# A minibinder on a chloramphenicol phosphotransferase-like protein

The starting design is a 68-residue minibinder that rests its first and third helices against a chloramphenicol phosphotransferase-like protein from Akkermansia. All structures and binding effects described here come from computation, not experiment.

Target: MIRPPSPFQHPGRIFVFNGASSSGKTSLCKALISLLPAGSVLLSVDDFLDANGMGCMHLIHAVRKAGPELVRSFHETVFRASLHAPFVLVDHVIGESPDWPDELRRQCRGAKLLLVKVACDAEELVRREHARTDRKADVFHALRQHTSIHEGLFYDLEIDTTRLSPQQAAALLVPHAGHTALTTTA

Starting design: SLNLPLILKMAELSDLIFEGGLPPEEAREGKAKILAEIENDEDRSIFKSAWRYYRDNVGDFDDEFDDD

Predicted complex (target, then binder):
Amino acid sequence: MIRPPSPFQHPGRIFVFNGASSSGKTSLCKALISLLPAGSVLLSVDDFLDANGMGCMHLIHAVRKAGPELVRSFHETVFRASLHAPFVLVDHVIGESPDWPDELRRQCRGAKLLLVKVACDAEELVRREHARTDRKADVFHALRQHTSIHEGLFYDLEIDTTRLSPQQAAALLVPHAGHTALTTTA
Amino acid sequence: SLNLPLILKMAELSDLIFEGGLPPEEAREGKAKILAEIENDEDRSIFKSAWRYYRDNVGDFDDEFDDD
């Protein structure tokens, strides 16, 4: 005899953070996850690429090499996490391709998904990226992202990290995650 | 302060070379024009380090910004 599934079958809330390299997305997500209910998860493009042996590549280049199934696989992971976690934070560069926002929304149909703009002034962004010492540092890529990654996207939330610590930025986002409606009324 | 328009031009050239298949003659000309516009060490440092990603991760690339 097969028991019915657990009574909790509603997908958790998904926050997708989009912004240029060195805009502070990763630090913000790490600070925010520590303020959310236990069982909440952080999924990042960089960790996904590392797990696929592509950790030295930007996502757009990895997709050109491996095909569109790479991004689809990441988005499937996001949806599956939402079935078990109260909150899923996604550290993404989803604006790099016009196809990716629609693909993610299709995968996550039935879940509440909020798109968060992570902004940073261009001069600060370039200086942050230039100061990186890892093999993935790429000022040209970061600045290109800054100029174009937000084009054609409608955001539910926006945070500018230029003059905020990750902890300060996370604190500003908590009311939208923990105590109030997670979507902006249209 | 940083010359953001020049850095953006460097980024666009990088895109044309590595993603757009810019012919070698045009790539060389584009790099020469940018080299002629660099007026300070901070912008030069950025240009030099930014091509490091492509040299180290995409393939061989002639680095015209030697320290001499």
């Amino acid at each position: 005899m097969i028991r019915p599934p657990s009574p909790f079958q509603h997908p958790g809330r998904i926050f997708v953070f989009n912004g240029a390299s060195s805009s502070g997305k990763t630090s913000l997500c790490k600070a925010l996850i520590s303020l959310l209910p236990a069982g909440s998860v952080l999924l990042s493009v960089d960790d996904f690429l590392d797990a696929n042996g592509m950790g030295c590549m930007h996502l757009i280049h990895a997709v050109r090499k491996a095909g569109p199934e790479l991004v689809r696989s990441f988005h499937e992971t996001v949806f599956r996490a939402s079935l078990h976690a109260p909150f899923v934070l996604v550290d993404h560069v989803i604006g790099e391709s016009p196809d990716w926002p629609d693909e993610l929304r299709r995968q996550c149909r039935g879940a509440k998904l909020l798109l968060v703009k992570v902004a940073c002034d261009a001069e600060e962004l370039v200086r942050r990226e230039h100061a990186r010492t890892d093999r993935k540092a790429d000022v040209f890529h970061a600045l290109r992202q800054h100029t174009s990654i937000h084009e054609g996207l409608f955001y539910d939330l926006e945070i500018d990290t230029t003059r905020l610590s990750p902890q300060q930025a996370a604190a500003l986002l908590v009311p939208h995650a923990g105590h109030t409606a997670l979507t902006t009324t249209a | 302060s940083l010359n953001l328009p020049l850095i953006l031009k460097m980024a666009e050239l990088s895109d044309l070379i590595f993603e757009g298949g810019l012919p070698p003659e045009e790539a060389r000309e584009g790099k020469a024009k940018i080299l002629a516009e660099i007026e300070n060490d901070e912008d030069r440092s950025i240009f030099k380090s930014a091509w490091r990603y492509y040299r180290d991760n995409v393939g061989d690339f002639d680095d015209e910004f030697d320290d001499d």

Both helices meet the target's Phe140, while the binder's N-terminal loop lies against target Glu123, Val126 and Arg127. Each new design is compared with the reference, the best design up to that point.

## Around target Phe140

Binder Ala11 and Ala50 both pack against target Phe140. Do the swaps A11D and A50L together impair binding? Yes, severely, by prediction. No reliable pose emerges. A charge beside the aromatic ring, crowding by leucine, or both could be responsible.

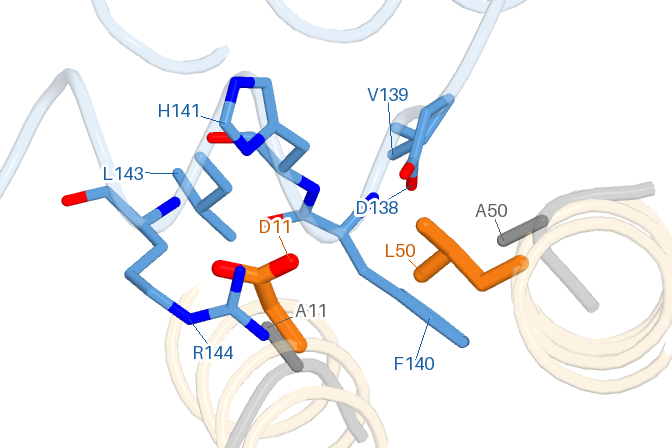
A11D and A50L laid onto the earlier pose near target Asp138, Phe140 and Arg144, with old side chains gray, new ones orange and target residues blue. In every panel, a dashed line is a polar contact in that particular model; only those that persist from model to model count as bonds in the text.

Binder Met10 also leans on target Phe140. What affinity change is expected from M10Q? A decrease, and the model cannot place this binder with confidence. Glutamine is similar in length, but its polar amide probably makes a poorer partner for the ring.

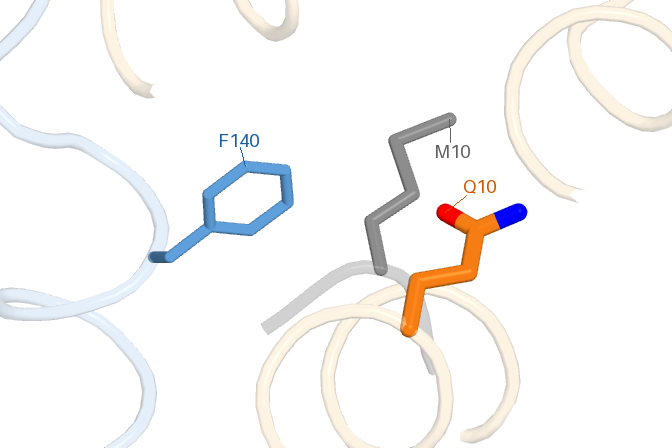
M10Q beside target Phe140.

## The N-terminal end and its neighbors

Binder Leu2 lies across target Glu123, Val126 and Arg127. Does L2Q give better affinity than the reference? No, predicted affinity is far poorer, and the pose is uncertain. Valine and the carbon stems of the charged residues likely form a patch that prefers a nonpolar cover.

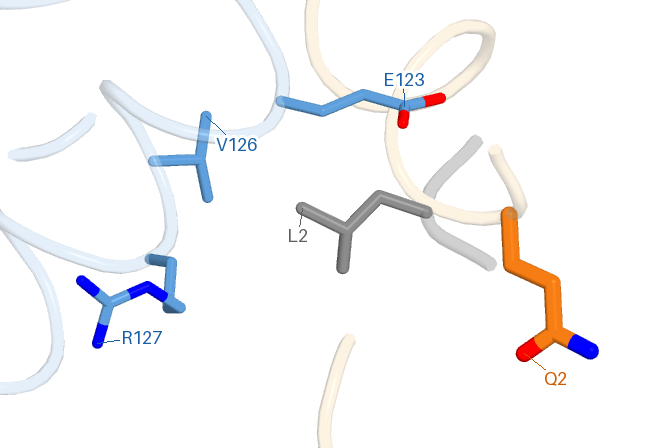
L2Q with target Glu123, Val126 and Arg127.

Does L2F, replacing the same leucine on that patch, impair binding? No, modelled binding improves, and this design becomes the reference. Phenylalanine touches the same three residues, perhaps covering them more fully. Elsewhere, binder Tyr53 gains a hydrogen bond to target His61, while binder Glu42 loses its salt bridge to target Arg127.

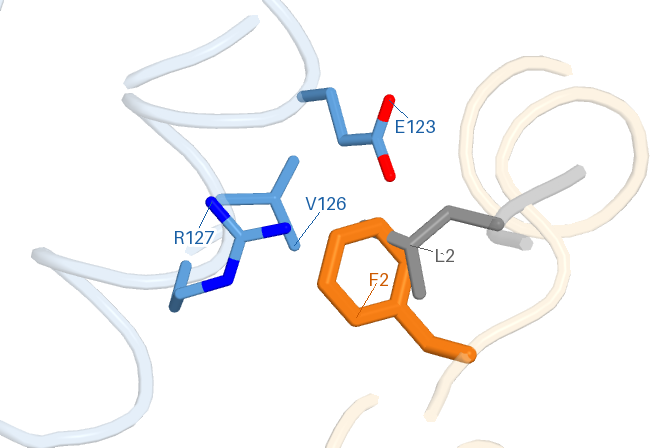
L2F with target Glu123, Val126 and Arg127.

Binder Leu4 touches target Glu123, and binder Tyr53 hydrogen-bonds to target His61 and the backbone of His58. What is expected of L4R with Y53F? A large drop in predicted affinity, with no dependable pose. Removing the tyrosine hydroxyl may be costly, but so may charging position 4.

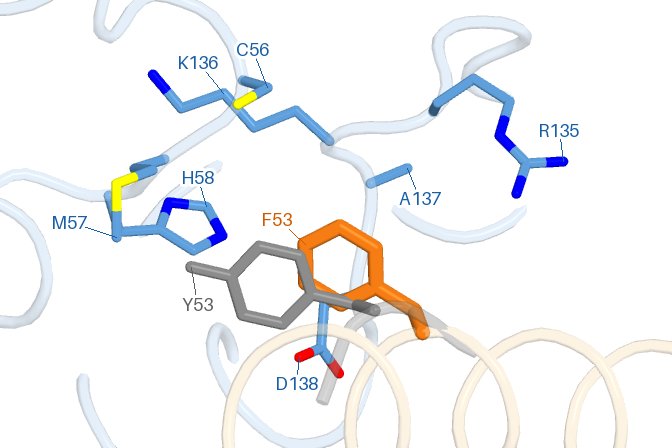
Y53F laid onto the earlier pose near target Met57, His58 and Asp138.

Binder Leu8 rests on target Leu143. Does L8Y bind better than the reference? Yes, it is predicted to, and the swap is kept. Tyrosine preserves that contact and adds a hydrogen bond to target His146, so its polar-tipped ring plausibly suits a site with both nonpolar and polar partners.

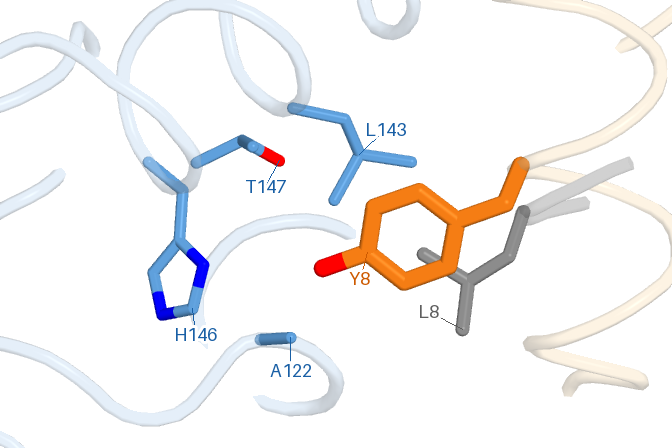
L8Y with target Leu143 and His146.

## The target's loop and the helix that follows

Binder Tyr54 hydrogen-bonds to target Asp138 and Arg144. Does Y54W impair binding? Yes, according to the prediction. Tryptophan still bonds to Asp138 and packs against target His61 and Arg144, but the bond to Arg144 disappears, as does the one from binder Ser14. A hydroxyl can both donate and accept hydrogen bonds, which may suit this spot better than the donor-only indole nitrogen.

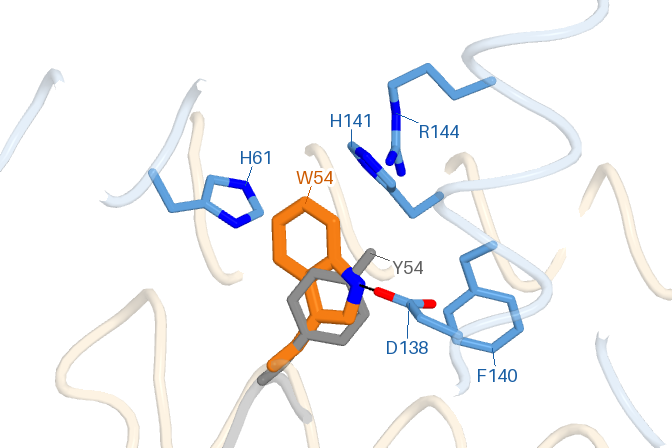
Y54W among target His61, Asp138, Phe140 and Arg144.

Binder Ser49 only grazes target His130. What change is expected from S49D? An increase in computed affinity, making this the new reference. Aspartate merely brushes target His130, Lys136 and Ala137, so direct contacts do not explain the gain, though attraction to the lysine is possible. Binder Phe47 now reaches target Phe140, and binder Tyr8 loses its bond to target His146.

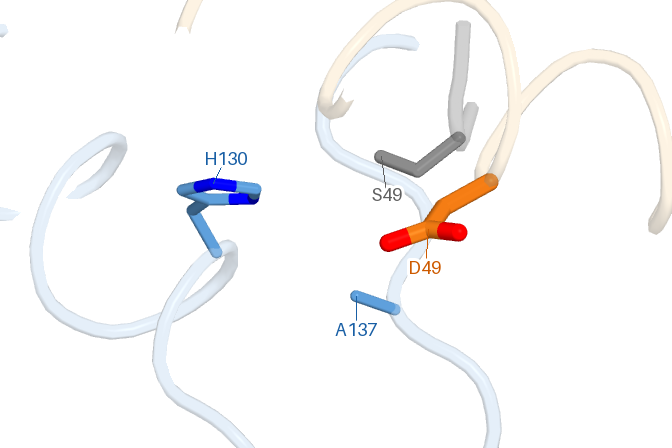
S49D near target His130 and Ala137.

In this reference, binder Met10 still lies on target Phe140. Does M10Q give better affinity here? No, far poorer in the model. Glutamine does touch the ring, so the two M10Q designs suggest that the contact needs nonpolar character as well as reach.

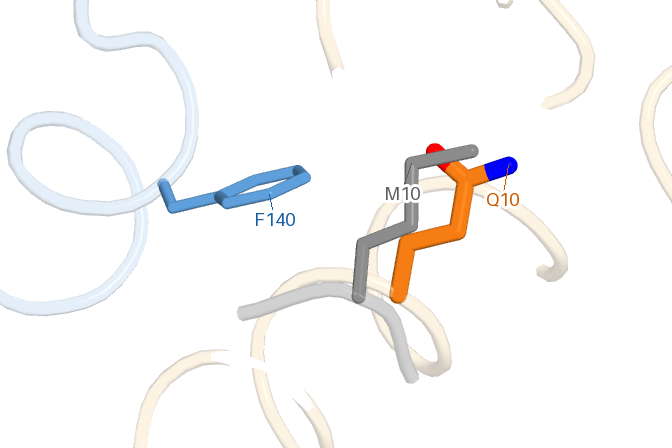
M10Q against target Phe140.

Binder Asp15 sits against target Arg144. Does D15Y impair binding? Yes, the predicted loss is large. Tyrosine also packs on the arginine, so contacts alone say little. Losing a negative charge beside a positive one is a plausible cause, although no salt bridge was modelled there.

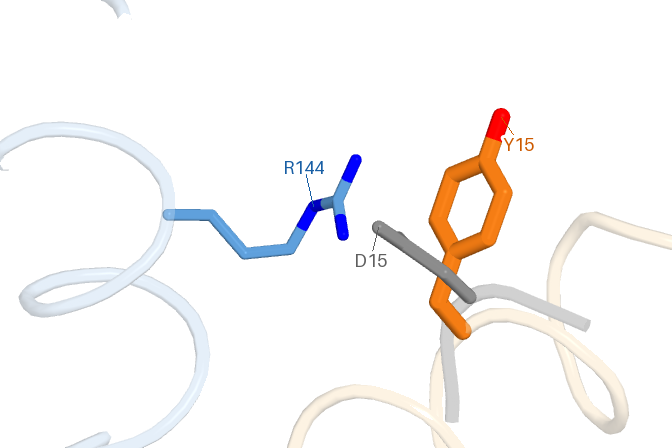
D15Y beside target Arg144.

Binder Ile7 touches target Leu143, and binder Ala50 touches target Asp138 and Phe140. Does I7L with A50S outdo the reference? Yes, predicted affinity rises, and both swaps carry forward. Leucine moves onto target Val126. Serine keeps alanine's contacts and hydrogen-bonds to Asp138 and the backbone of target Val139 and Phe140. A small hydroxyl seems well matched to this loop-to-helix junction, though neither swap can be credited alone.

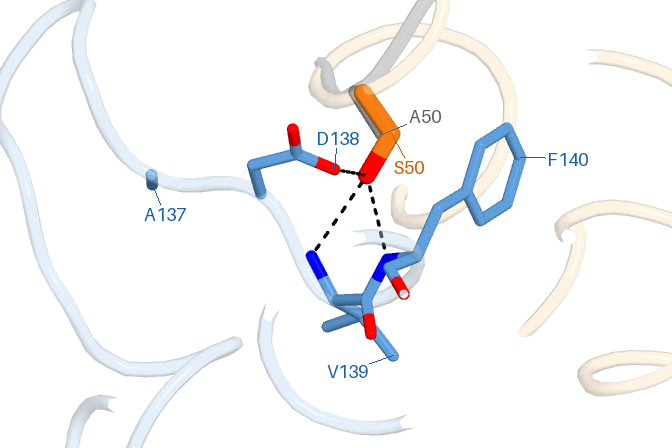
A50S with target Asp138, Val139 and Phe140.

Binder Ser45 now makes only glancing contact with target His130. What affinity change is expected from S45D? None to speak of, so the reference stays. Aspartate is just as peripheral, which probably explains the tolerance.

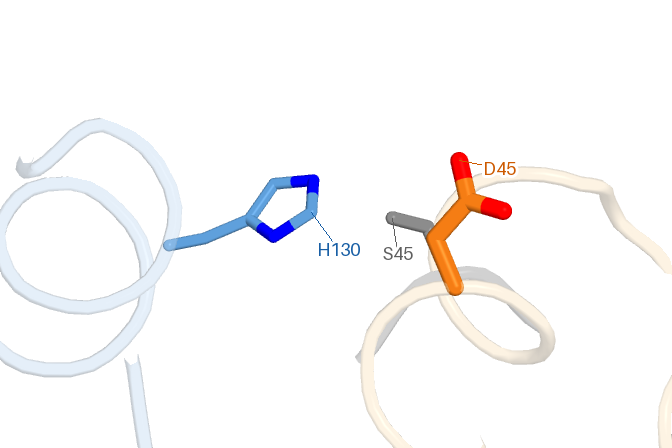
S45D near target His130.

Binder Ser14 packs on target Phe140 and hydrogen-bonds to target Arg144. Does S14E impair binding? Yes, modelled binding falls sharply. Glutamate forms a salt bridge with Arg144 but also brings its charge close to target Asp138, and binder Ala11 loses its backbone bond to Arg144. Repulsion and added length likely outweigh the new bridge.

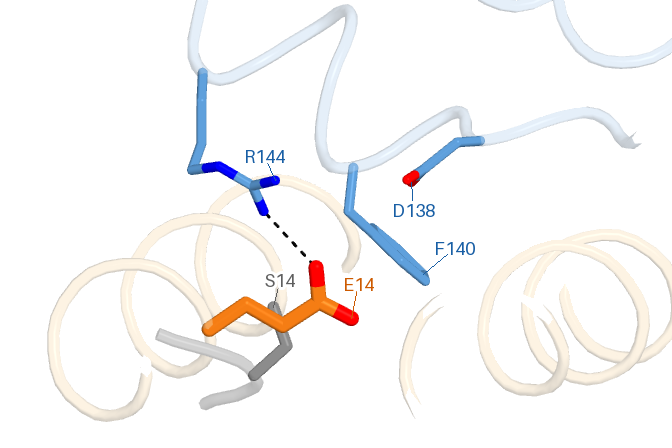
S14E among target Asp138, Phe140 and Arg144.

Binder Ile46 contacts target His130 and Val139. How is I46V expected to change affinity? Hardly at all, and isoleucine is retained. Valine keeps both contacts and also touches target Phe140, suggesting that either branched side chain serves.

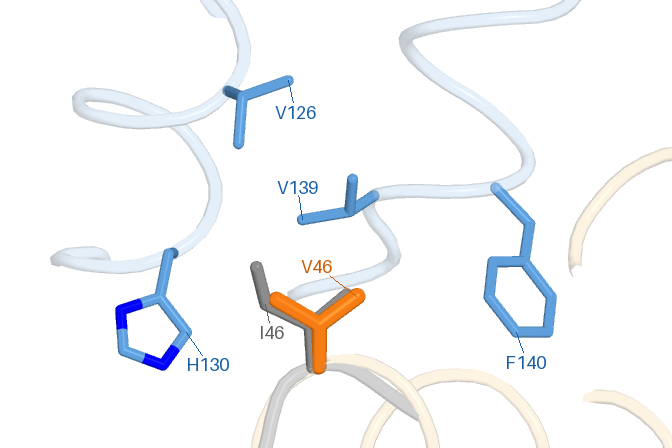
I46V with target His130, Val139 and Phe140.

## Across the binding face

Binder Phe2 covers target Glu123, Val126 and Arg127, while binder Tyr53 packs on target Met57, His58 and His61, hydrogen-bonding to the last two. Does F2W with Y53M beat the reference? No, its predicted affinity is far poorer. Tryptophan keeps the same partners, but methionine shifts to target Lys136 and Asp138 and makes neither bond. That implicates position 53 without clearing tryptophan.

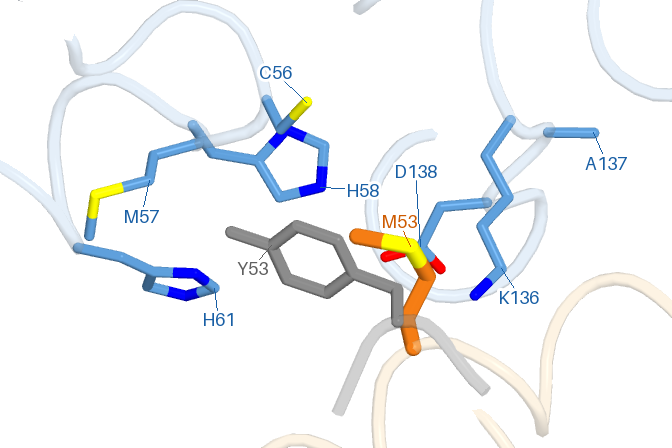
Y53M near target Met57, His58, His61, Lys136 and Asp138.

Binder Ser50 hydrogen-bonds to target Asp138 and the backbone just beyond it. Does S50L impair binding? Yes, heavily, in the prediction. Leucine touches only target Phe140, and all the serine's bonds are gone. Since alanine was workable here without them, bulk probably contributes too, consistent with the earlier design containing A50L.

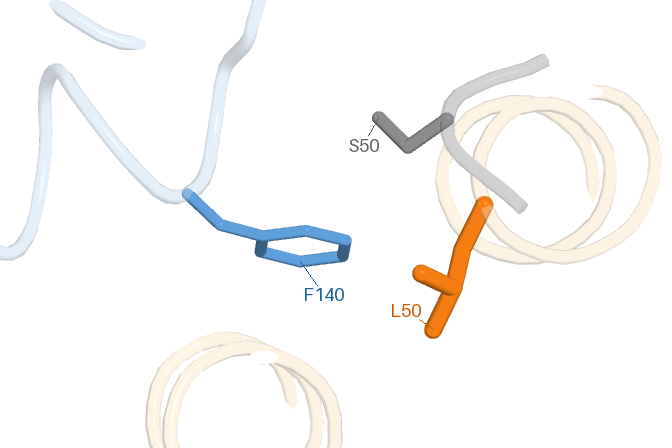
S50L beside target Phe140, with the old binder laid onto the new pose.

Binder Phe2 spans its three-residue patch, and binder Met10 meets target Phe140. What is expected of F2A with M10L? A decrease in computed affinity. Alanine scarcely reaches target Val126, while leucine maintains the Phe140 contact. Binder Ser50 also loses its bond to target Val139, and binder Arg55 approaches the like charge of target Arg135. The uncovered patch is a likely cause, but the swaps are not separated.

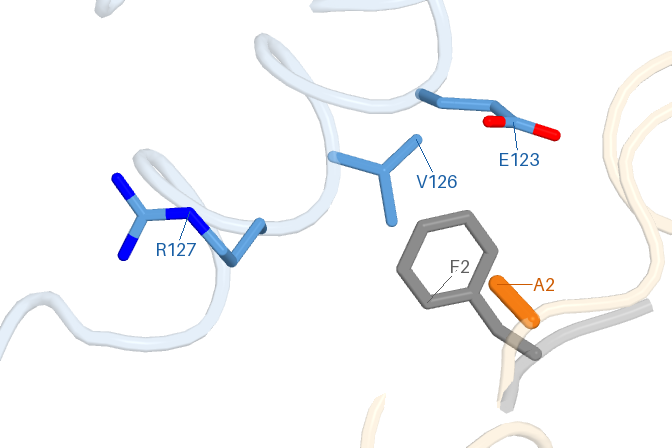
F2A near target Glu123, Val126 and Arg127.

## What this target wants

The best design carries L2F, I7L, L8Y, S49D and A50S. It has a confidently modelled interface and is predicted to bind far better than the starting design.

Final design: SFNLPLLYKMAELSDLIFEGGLPPEEAREGKAKILAEIENDEDRSIFKDSWRYYRDNVGDFDDEFDDD

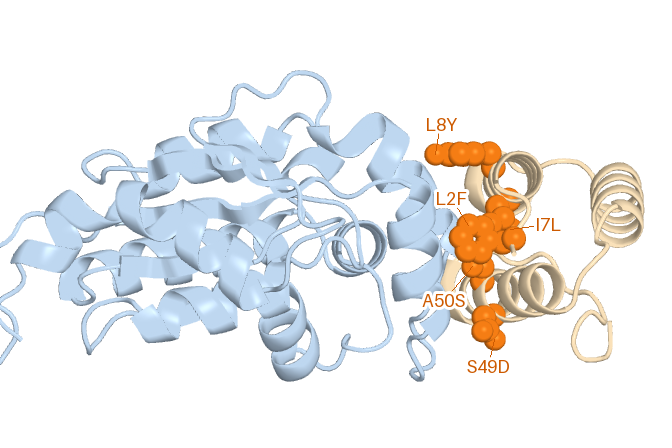
The final complex, with the target pale blue, the binder pale orange and side chains that differ from the start as orange spheres.

The predictions favor nonpolar cover for target Phe140, supplied by binder Met10, Ala11 and Phe47. They also favor phenylalanine at binder position 2, over target Val126, and tyrosine at 8, on target Leu143. Leucines at binder positions 4 and 7 fill out that side, and position 46 accepts isoleucine or valine.

Near target Asp138 and Arg144, the predictions favor hydroxyls: small serines at binder positions 14 and 50, and tyrosine at 54. Binder Tyr53 is worth keeping for its bonds to target His58 and His61, although it was never changed alone. Aspartate is preferred at binder positions 15 and 49, while 45 takes serine or aspartate.

The modelled results argue against glutamine at binder positions 2 and 10, glutamate at 14, tyrosine at 15, leucine at 50 and tryptophan at 54.